The binding site on Arcanobacterium SecB, a preprotein translocase subunit, posed a mixed chemical problem. A strand offered backbone groups for hydrogen bonding, but its side chains ranged from hydrophobic to acidic, and nearby helices and loops added further nonpolar and charged surface. A binder had to cover the greasy parts without leaving polar groups buried and unpaired.

Target sequence: MTLDKIALEHVKVVKSGVENLIRSENVQIDQADKLNVETNISFYVPQAINNELLVDVEFLIKTQIANVNIHVRGIYHSEDDLSALPKDYDWESFLSGQVVSDVLPYVRVYVSQLCGMIDIPAIPLMLKDRETMPAGEGV

Starting minibinder, 83 residues: MVKIEVPKEEFKLGDIPVEVYEYRIKRSNGSERIKYALEFEIPLDKEEYWDMILENMPKMLKALRNGKLKKKSFEIPEEDFED

In silico complex, binder last:
């Protein structure tokens, strides 16, 4: 079964943080785009309550210049009552497809904003421009 | 800090190792939350590696459901048990 009639209504930030790891003042790293980026993406099994689905996604991003964490909650609405979904419902298609497409563009923007707060260059997520992302942005 | 053991699967997508975990988190109200985590390290400028991660994400998540079966211990902050 797929969630054919479900749409993201809004995204909330549950928790976020950023830690500047650059010890001297700044010498901008000319090679920032050559950093290795350790990434942890976590998806919670969604919580279905009546016609809403609460989808939590966490990113933890570690690099040599900063650590960034963000936890977002996507609030989806369905015309159908979702509380009847089976306990063993197969979430992987929904999480790896629609949730990635809907939610990761918000995370990309939030990570860029967090980097701006500590005066470091944005750590671009590799969410760039799969043409299917609604908020994907070119330049 | 709480020490937990979680199921883990390992993948290699091209030359990128990816680890996938299933955390089962018991909450103070008695309910249980499950989360799936993917960990990997890629160069920032290599879009093709991101494509490989995304294209294989369904397979990687499905492997956890099939009961494959290494475990890894983690320590997590106690506040991560509350939501």
């Amino acid at each position: 079964m797929t969630l054919d009639k479900i749409a993201l209504e809004h995204v909330k930030v549950v928790k976020s943080g950023v830690e500047n790891l650059i010890r001297s003042e700044n010498v901008q790293i000319d090679q920032a785009d050559k950093l290795n980026v350790e990434t942890n993406i976590s998806f919670y099994v969604p919580q279905a309550i009546n016609n809403e689905l609460l989808v939590d996604v966490e990113f933890l991003i570690k690099t040599q210049i900063a650590n960034v964490n963000i936890h977002v909650r996507g609030i989806y609405h369905s015309e159908d009552d979702l509380s009847a979904l089976p306990k063993d419902y197969d979430w992987e298609s929904f999480l790896s497809g629609q949730v990635v497409s809907d939610v990761l563009p918000y995370v990309r923007v939030y990570v860029s904003q967090l980097c701006g707060m500590i005066d470091i260059p944005a750590i671009p997520l590799m969410l760039k421009d799969r043409e299917t992302m609604p908020a994907g942005e070119g330049v | 800090m709480v020490k937990i053991e979680v199921p883990k699967e390992e993948f290699k997508l091209g030359d990128i190792p990816v680890e996938v975990y299933e955390y089962r988190i018991k909450r103070s109200n008695g309910s249980e939350r499950i989360k799936y985590a993917l960990e990997f390290e890629i160069p920032l400028d290599k879009e093709e590696y991101w494509d490989m991660i995304l294209e294989n994400m369904p397979k990687m998540l499905k492997a956890l459901r099939n009961g494959k079966l290494k475990k890894k211990s983690f320590e997590i902050p106690e506040e991560d048990f509350e939501d």

All structures and binding effects here were computational estimates, which only experiments could confirm. In the starting model, the binder's third strand, from R33 to I42, paired with the target strand running from V37 to V45. A binder loop then led into the first helix, which reached target residues including M126, S96 and E92. Every swap below was made in the binder.

## Mutant 1

D51->W + L61->K was predicted to destabilize the complex severely relative to the starting design. In the binder helix, D51 had lacked a steady partner, whereas tryptophan lay against target L104, V107, R108 and V111. Lysine kept the leucine's contact with target E92, added a salt bridge to it and reached target S96. These attractive contacts belonged to a different binding pose, so they were not simply additions to the old interface. Neither swap was kept.

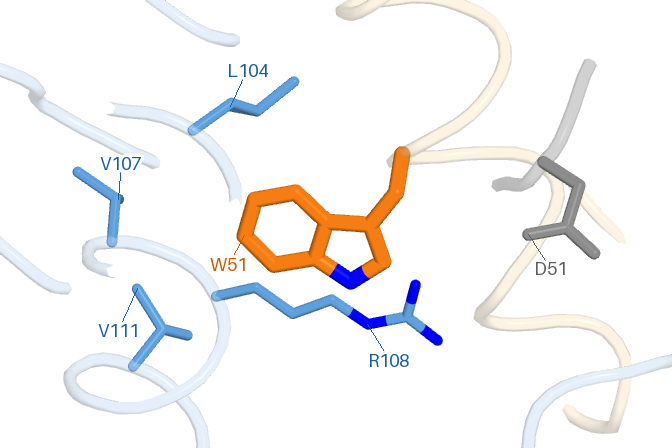
Binder D51->W near target L104, V107, R108 and V111, with the old binder overlaid on the new pose, the old side chain gray, the new one orange and target residues blue. Throughout, dashed lines are the polar contacts of just the one model drawn; the discussion ignores those that don't recur across predictions.

## Mutant 2

D45->N + W50->V was predicted to be tolerated, with no advantage. Binder loop position 45 let go of target D33. In the helix, valine retained target L125 but not the I41 and M126 that tryptophan had covered. A new contact between binder L54 and target V100 may have partly compensated. The starting design remained the best design so far.

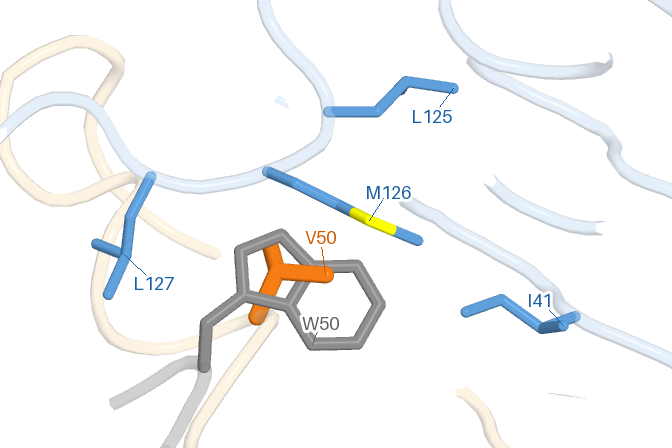
Binder W50->V beside target I41, L125, M126 and L127.

## Mutant 3

I42->E + L61->A was expected to reduce affinity sharply and was discarded. Binder I42 had paired its backbone with target V37, and binder L61 had rested on target E92. The mutant could not be placed reliably, so its contacts were unknown. A charge beside the nonpolar valine, a shortened helix side chain, or both could have been responsible.

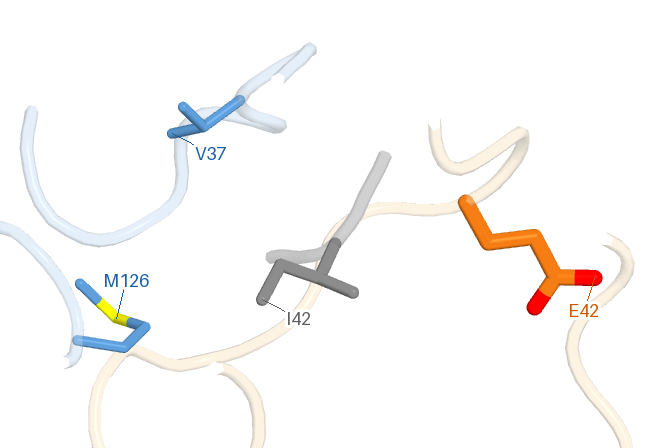
Binder I42->E, overlaid on the earlier pose, with target V37 and M126.

## Mutant 4

The pair E39->Q + L61->N was predicted to be highly damaging. On the binder strand, glutamine preserved the hydrogen bond to target N40 and added one to target E38. However, binder position 61 moved from target E92 to S96, the pose shifted, and binder Y36 and L38 lost their packing against target V45 and F43, respectively. Lost nonpolar contact may have outweighed the polar gain, and the pair was dropped.

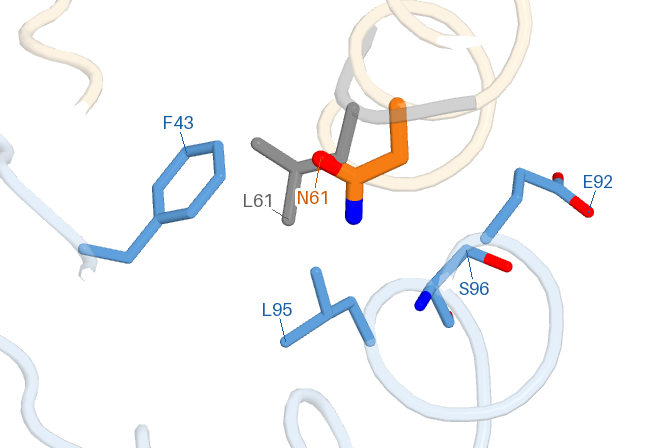
Binder L61->N among target F43, E92, L95 and S96, with the old binder overlaid on the new pose.

## Mutant 5

With K35->L + F40->S, the complex was predicted to be far less stable. Binder K35 had formed a salt bridge with target E58, and binder F40 had covered target T39 and I41. No dependable pose emerged. Removing an aromatic ring from the paired strand was a plausible cause, though not separable from the lysine swap. The starting design stood.

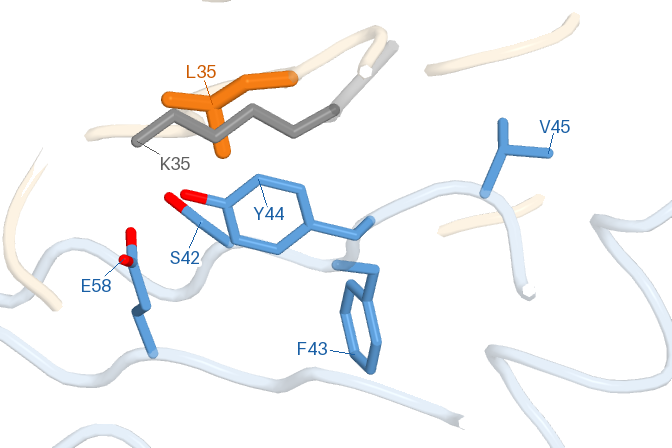
Binder K35->L, overlaid on the earlier pose, near target S42, Y44 and E58.

## Mutant 6

W50->F + D51->S was expected to leave affinity about unchanged. Like tryptophan, phenylalanine touched target I41 and L125, and it exchanged target M126 for F59, L104 and L127. The neighbouring serine only grazed target M126. This hydrophobic patch apparently accepted nonpolar side chains of several sizes. The swaps were not carried forward.

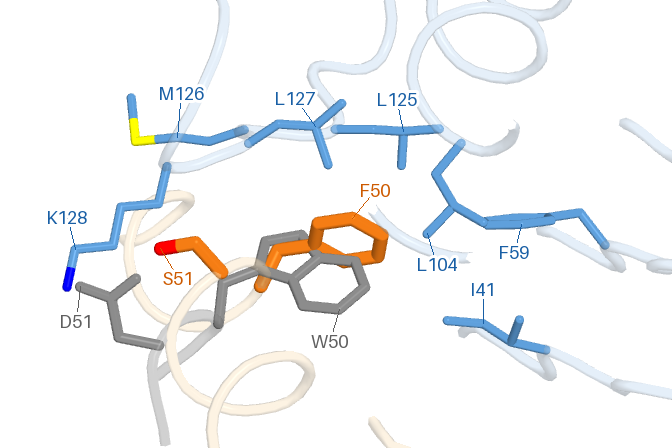
Binder W50->F + D51->S with target I41, F59, L104, L125, M126 and L127.

## Mutant 7

A37->S + L44->T was expected to enhance affinity. On the binder strand, alanine had merely rested against target S42, whereas serine hydrogen-bonded to it. In the loop, threonine gave up the leucine's contacts with target V37 and I123, kept the backbone pairing with target L35, and added hydrogen bonds to the backbone of target D33 and L35. Small hydroxyl groups seemed to suit these polar partners, although neither swap could be credited alone. This became the best design so far and the base for subsequent swaps.

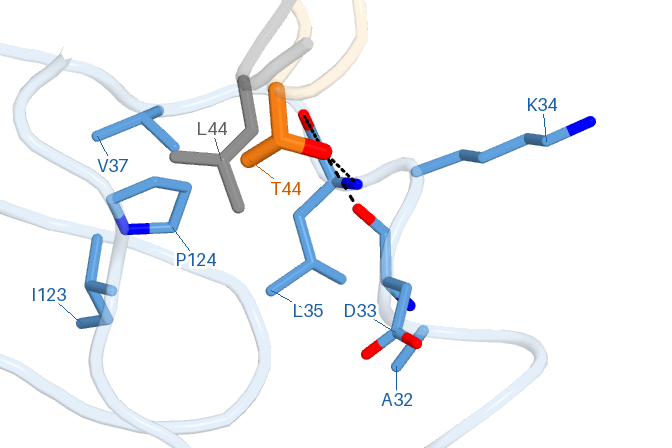
Binder L44->T beside target D33, L35, V37, I123 and P124.

## Mutant 8

L54->Y + P58->L was predicted to be damaging and was not retained. Both helix positions gained partners: tyrosine added target V100 and a hydrogen bond to S101 alongside the existing L104 contact, and leucine reached target V100 as well as S96. Meanwhile binder Y36 lost target V45 and L95, and binder L38 lost target F43. A bulkier helix face may have loosened the strand's packing.

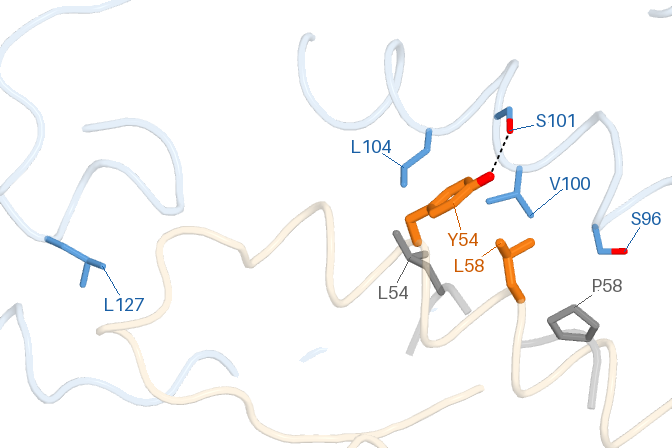
Binder L54->Y + P58->L against target S96, V100, S101 and L104.

## Mutant 9

For S37->G + I42->L, the prediction was reduced affinity. Glycine lost the hydrogen bond to target S42, while leucine maintained the backbone pairing with target V37. The pose shifted, and binder Y36 came away from target V45 and L95. Both new residues generally favor strands less than those they replaced, which may have contributed. The best design so far was unchanged.

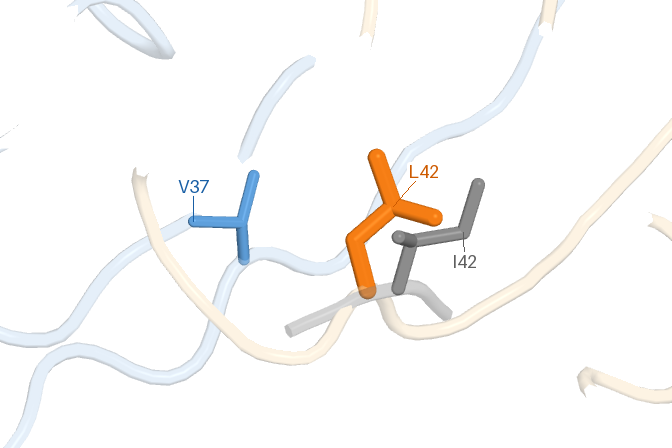
Binder I42->L opposite target V37.

## Mutant 10

S37->A + T44->F was predicted to destabilize the complex. Phenylalanine spread across more of the target, including A32, V37 and P121 through P124, but could not make threonine's side-chain hydrogen bonds. Alanine likewise touched target S42 without bonding to it. Broader nonpolar contact apparently did not repay the lost hydroxyls, so binder S37 and T44 stayed.

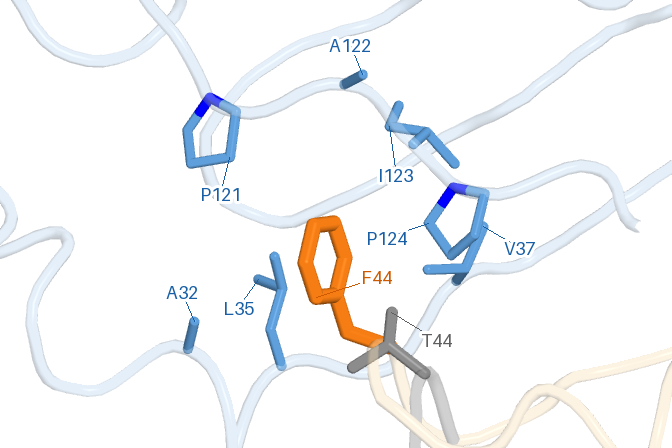
Binder T44->F among target A32, L35, V37 and P121 through P124.

## Mutant 11

E39->N + M57->L was expected to reduce affinity and was set aside. The shorter asparagine only brushed target N40, to which glutamate had hydrogen-bonded. In the helix, leucine kept the methionine's contact with target F43 but traded target S96 for V100. Binder Y36, L38 and L61 also lost contacts, and the cost could not be assigned to either swap.

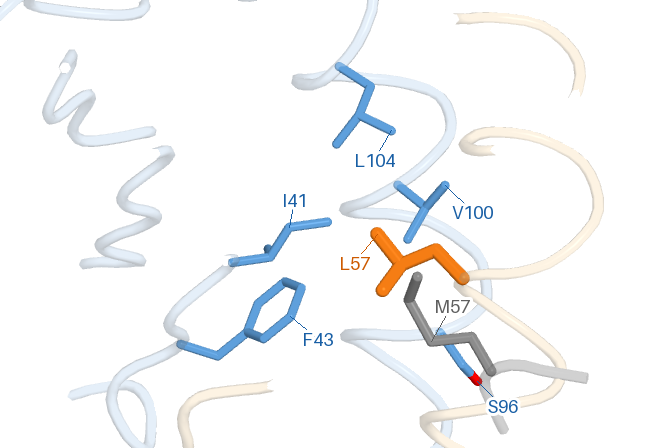
Binder M57->L near target I41, F43, S96 and V100.

## Mutant 12

R33->S + K35->I was predicted to be neutral. Salt bridges to target D56 and E58 disappeared, but so did the arginine's close approach to the like-charged target R73. Both strand positions still lay on target Y44. The bridges seemed dispensable, perhaps because relief of repulsion offset their loss. Neither swap was adopted.

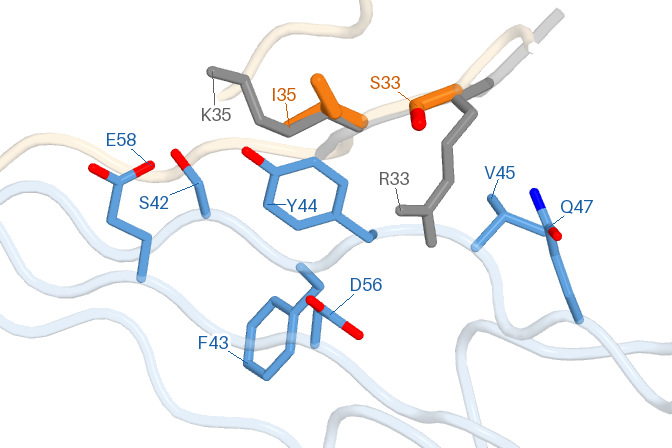
Binder R33->S + K35->I with target S42, Y44, Q47, D56 and E58.

## Mutant 13

K62->A + R65->K was predicted to be damaging. Both original helix residues had faced an acidic patch formed by target D90 and E92. Alanine removed a salt bridge to target D90, and lysine bridged only to D90 where arginine had engaged both carboxylates. Diminished charge pairing was a likely explanation, and the pair was rejected.

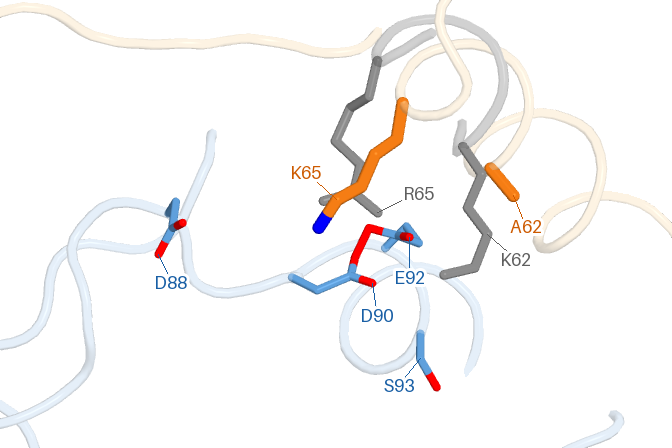
Binder K62->A + R65->K beside target D88, D90, E92 and S93.

## Mutant 14

From L38->I + L61->Y, a large reduction in affinity was expected. Isoleucine preserved the backbone pairing with target I41 but lost target F43, which the helix tyrosine now touched along with target E92. Binder Y36 also lost target L95. Changing the branching and bulk around target F43 may have spoiled the fit. The best design so far held.

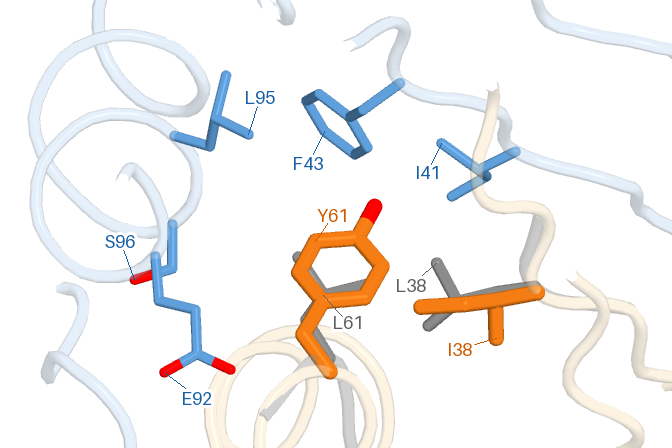
Binder L38->I + L61->Y around target I41, F43, E92 and L95.

## Mutant 15

D45->T + P58->D was predicted to destabilize the complex greatly and was dropped. Binder loop position 45 had no persistent partner before or after. The helix proline had sat against target S96, whereas aspartate only skimmed target L104 and R108 in a different pose. A carboxylate was probably costly to bury on this largely nonpolar helix face.

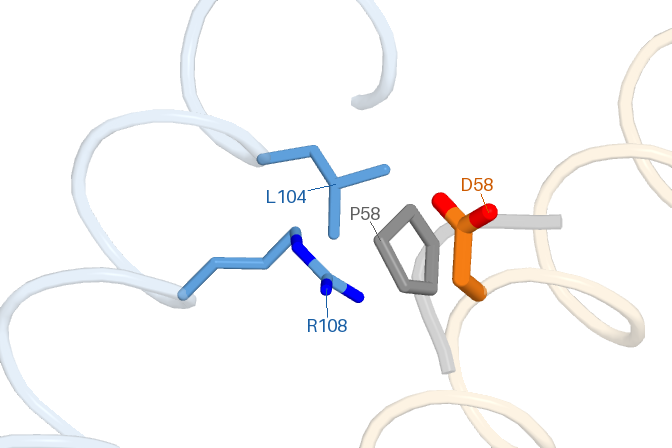
Binder P58->D near target L104 and R108, with the old binder overlaid on the new pose.

## Mutant 16

E39->P + K62->E was predicted to be tolerated, without displacing the best design so far. Proline lost the hydrogen bond to target N40, and the charge reversal ended the salt bridge to target D90. The pose shifted, bringing binder Y49 onto target V37 and T39. The contacts did not readily explain why such drastic swaps cost so little.

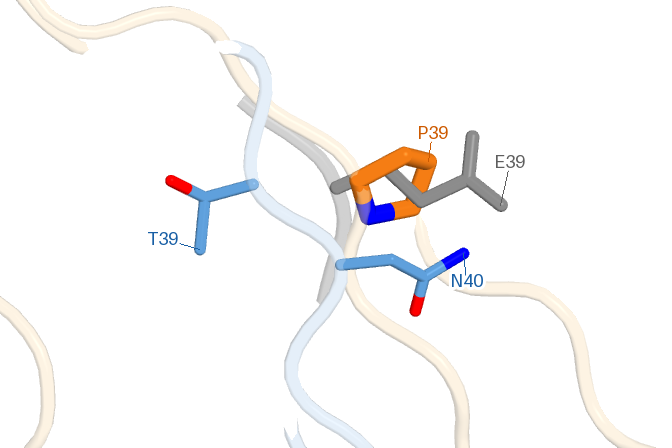
Binder E39->P opposite target T39 and N40.

## Mutant 17

T44->L + R65->K was expected to reduce affinity. Leucine regained target V37 but lacked threonine's side-chain hydrogen bonds to the target loop, and lysine again failed to bridge to target E92. Either loss could have mattered, so binder T44 and R65 were both retained.

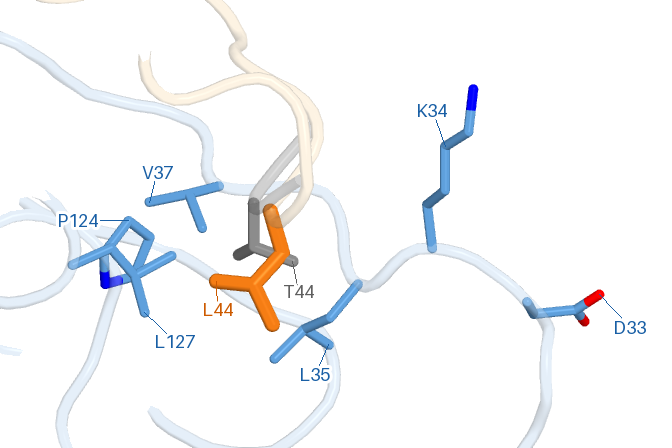
Binder T44->L beside target D33, L35, V37 and P124.

## Mutant 18

P7->V + M57->L was predicted to be advantageous, and both swaps were kept. Position 7, in the binder's first strand, had no lasting target contact in either form. Leucine occupied the methionine's place against target F43 and S96. Binder Y36 gained a hydrogen bond to target E92, while binder K35 lost its bridge to target E58. The same leucine had fared worse alongside E39->N, so the accompanying swap appeared to matter. Valine may have steadied the binder's own sheet, but the contacts did not settle this.

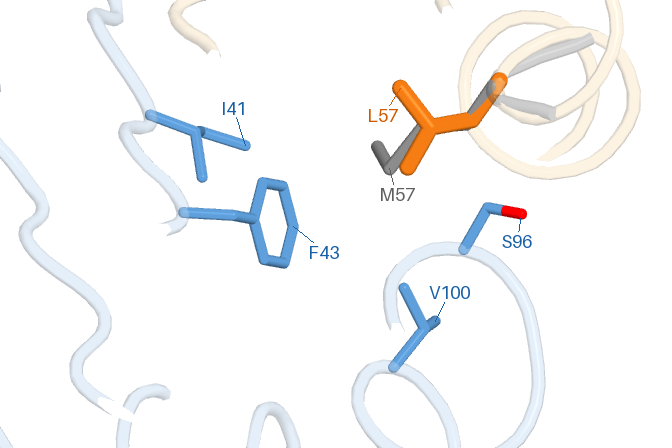
Binder M57->L with target I41, F43, S96 and V100.

## The design and the site

Mutant 18 was the best design overall. It carried P7->V + A37->S + L44->T + M57->L, had a confidently modelled interface, and was predicted to bind far better than the start.

Final sequence: MVKIEVVKEEFKLGDIPVEVYEYRIKRSNGSERIKYSLEFEIPTDKEEYWDMILENLPKMLKALRNGKLKKKSFEIPEEDFED

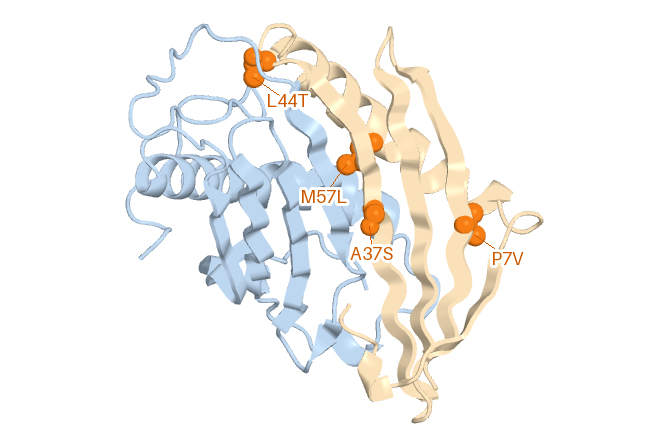
The final complex, with the target pale blue, the binder pale orange and side chains that differ from the start as orange spheres.

The predictions favored a binder that paired its backbone with the target through positions 34, 36, 38, 40, 42 and 44. Aromatic or aliphatic side chains at binder 34, 36, 38 and 40 covered target V45, F43 and I41. Small hydroxyl residues at binder 37 and 44 were favored together, bonding to target S42 and the backbone of target L35.

On the binder helix, the predictions favored a nonpolar residue of flexible size at 50, modest nonpolar residues at 54, 57 and 58, leucine at 61, and arginine at 65 to span target D90 and E92. Every mutant that replaced binder L61 was predicted to be far worse, though each carried another swap. The charges at binder 33, 35, 39 and 62 appeared negotiable in some combinations.

With the same caution about paired swaps, the predictions argued against acidic residues at binder 42 or 58, a small polar residue at 40, and extra bulk at 51, 54 or 58. Added contacts were generally no advantage when they came with a displaced pose or looser packing along the strand.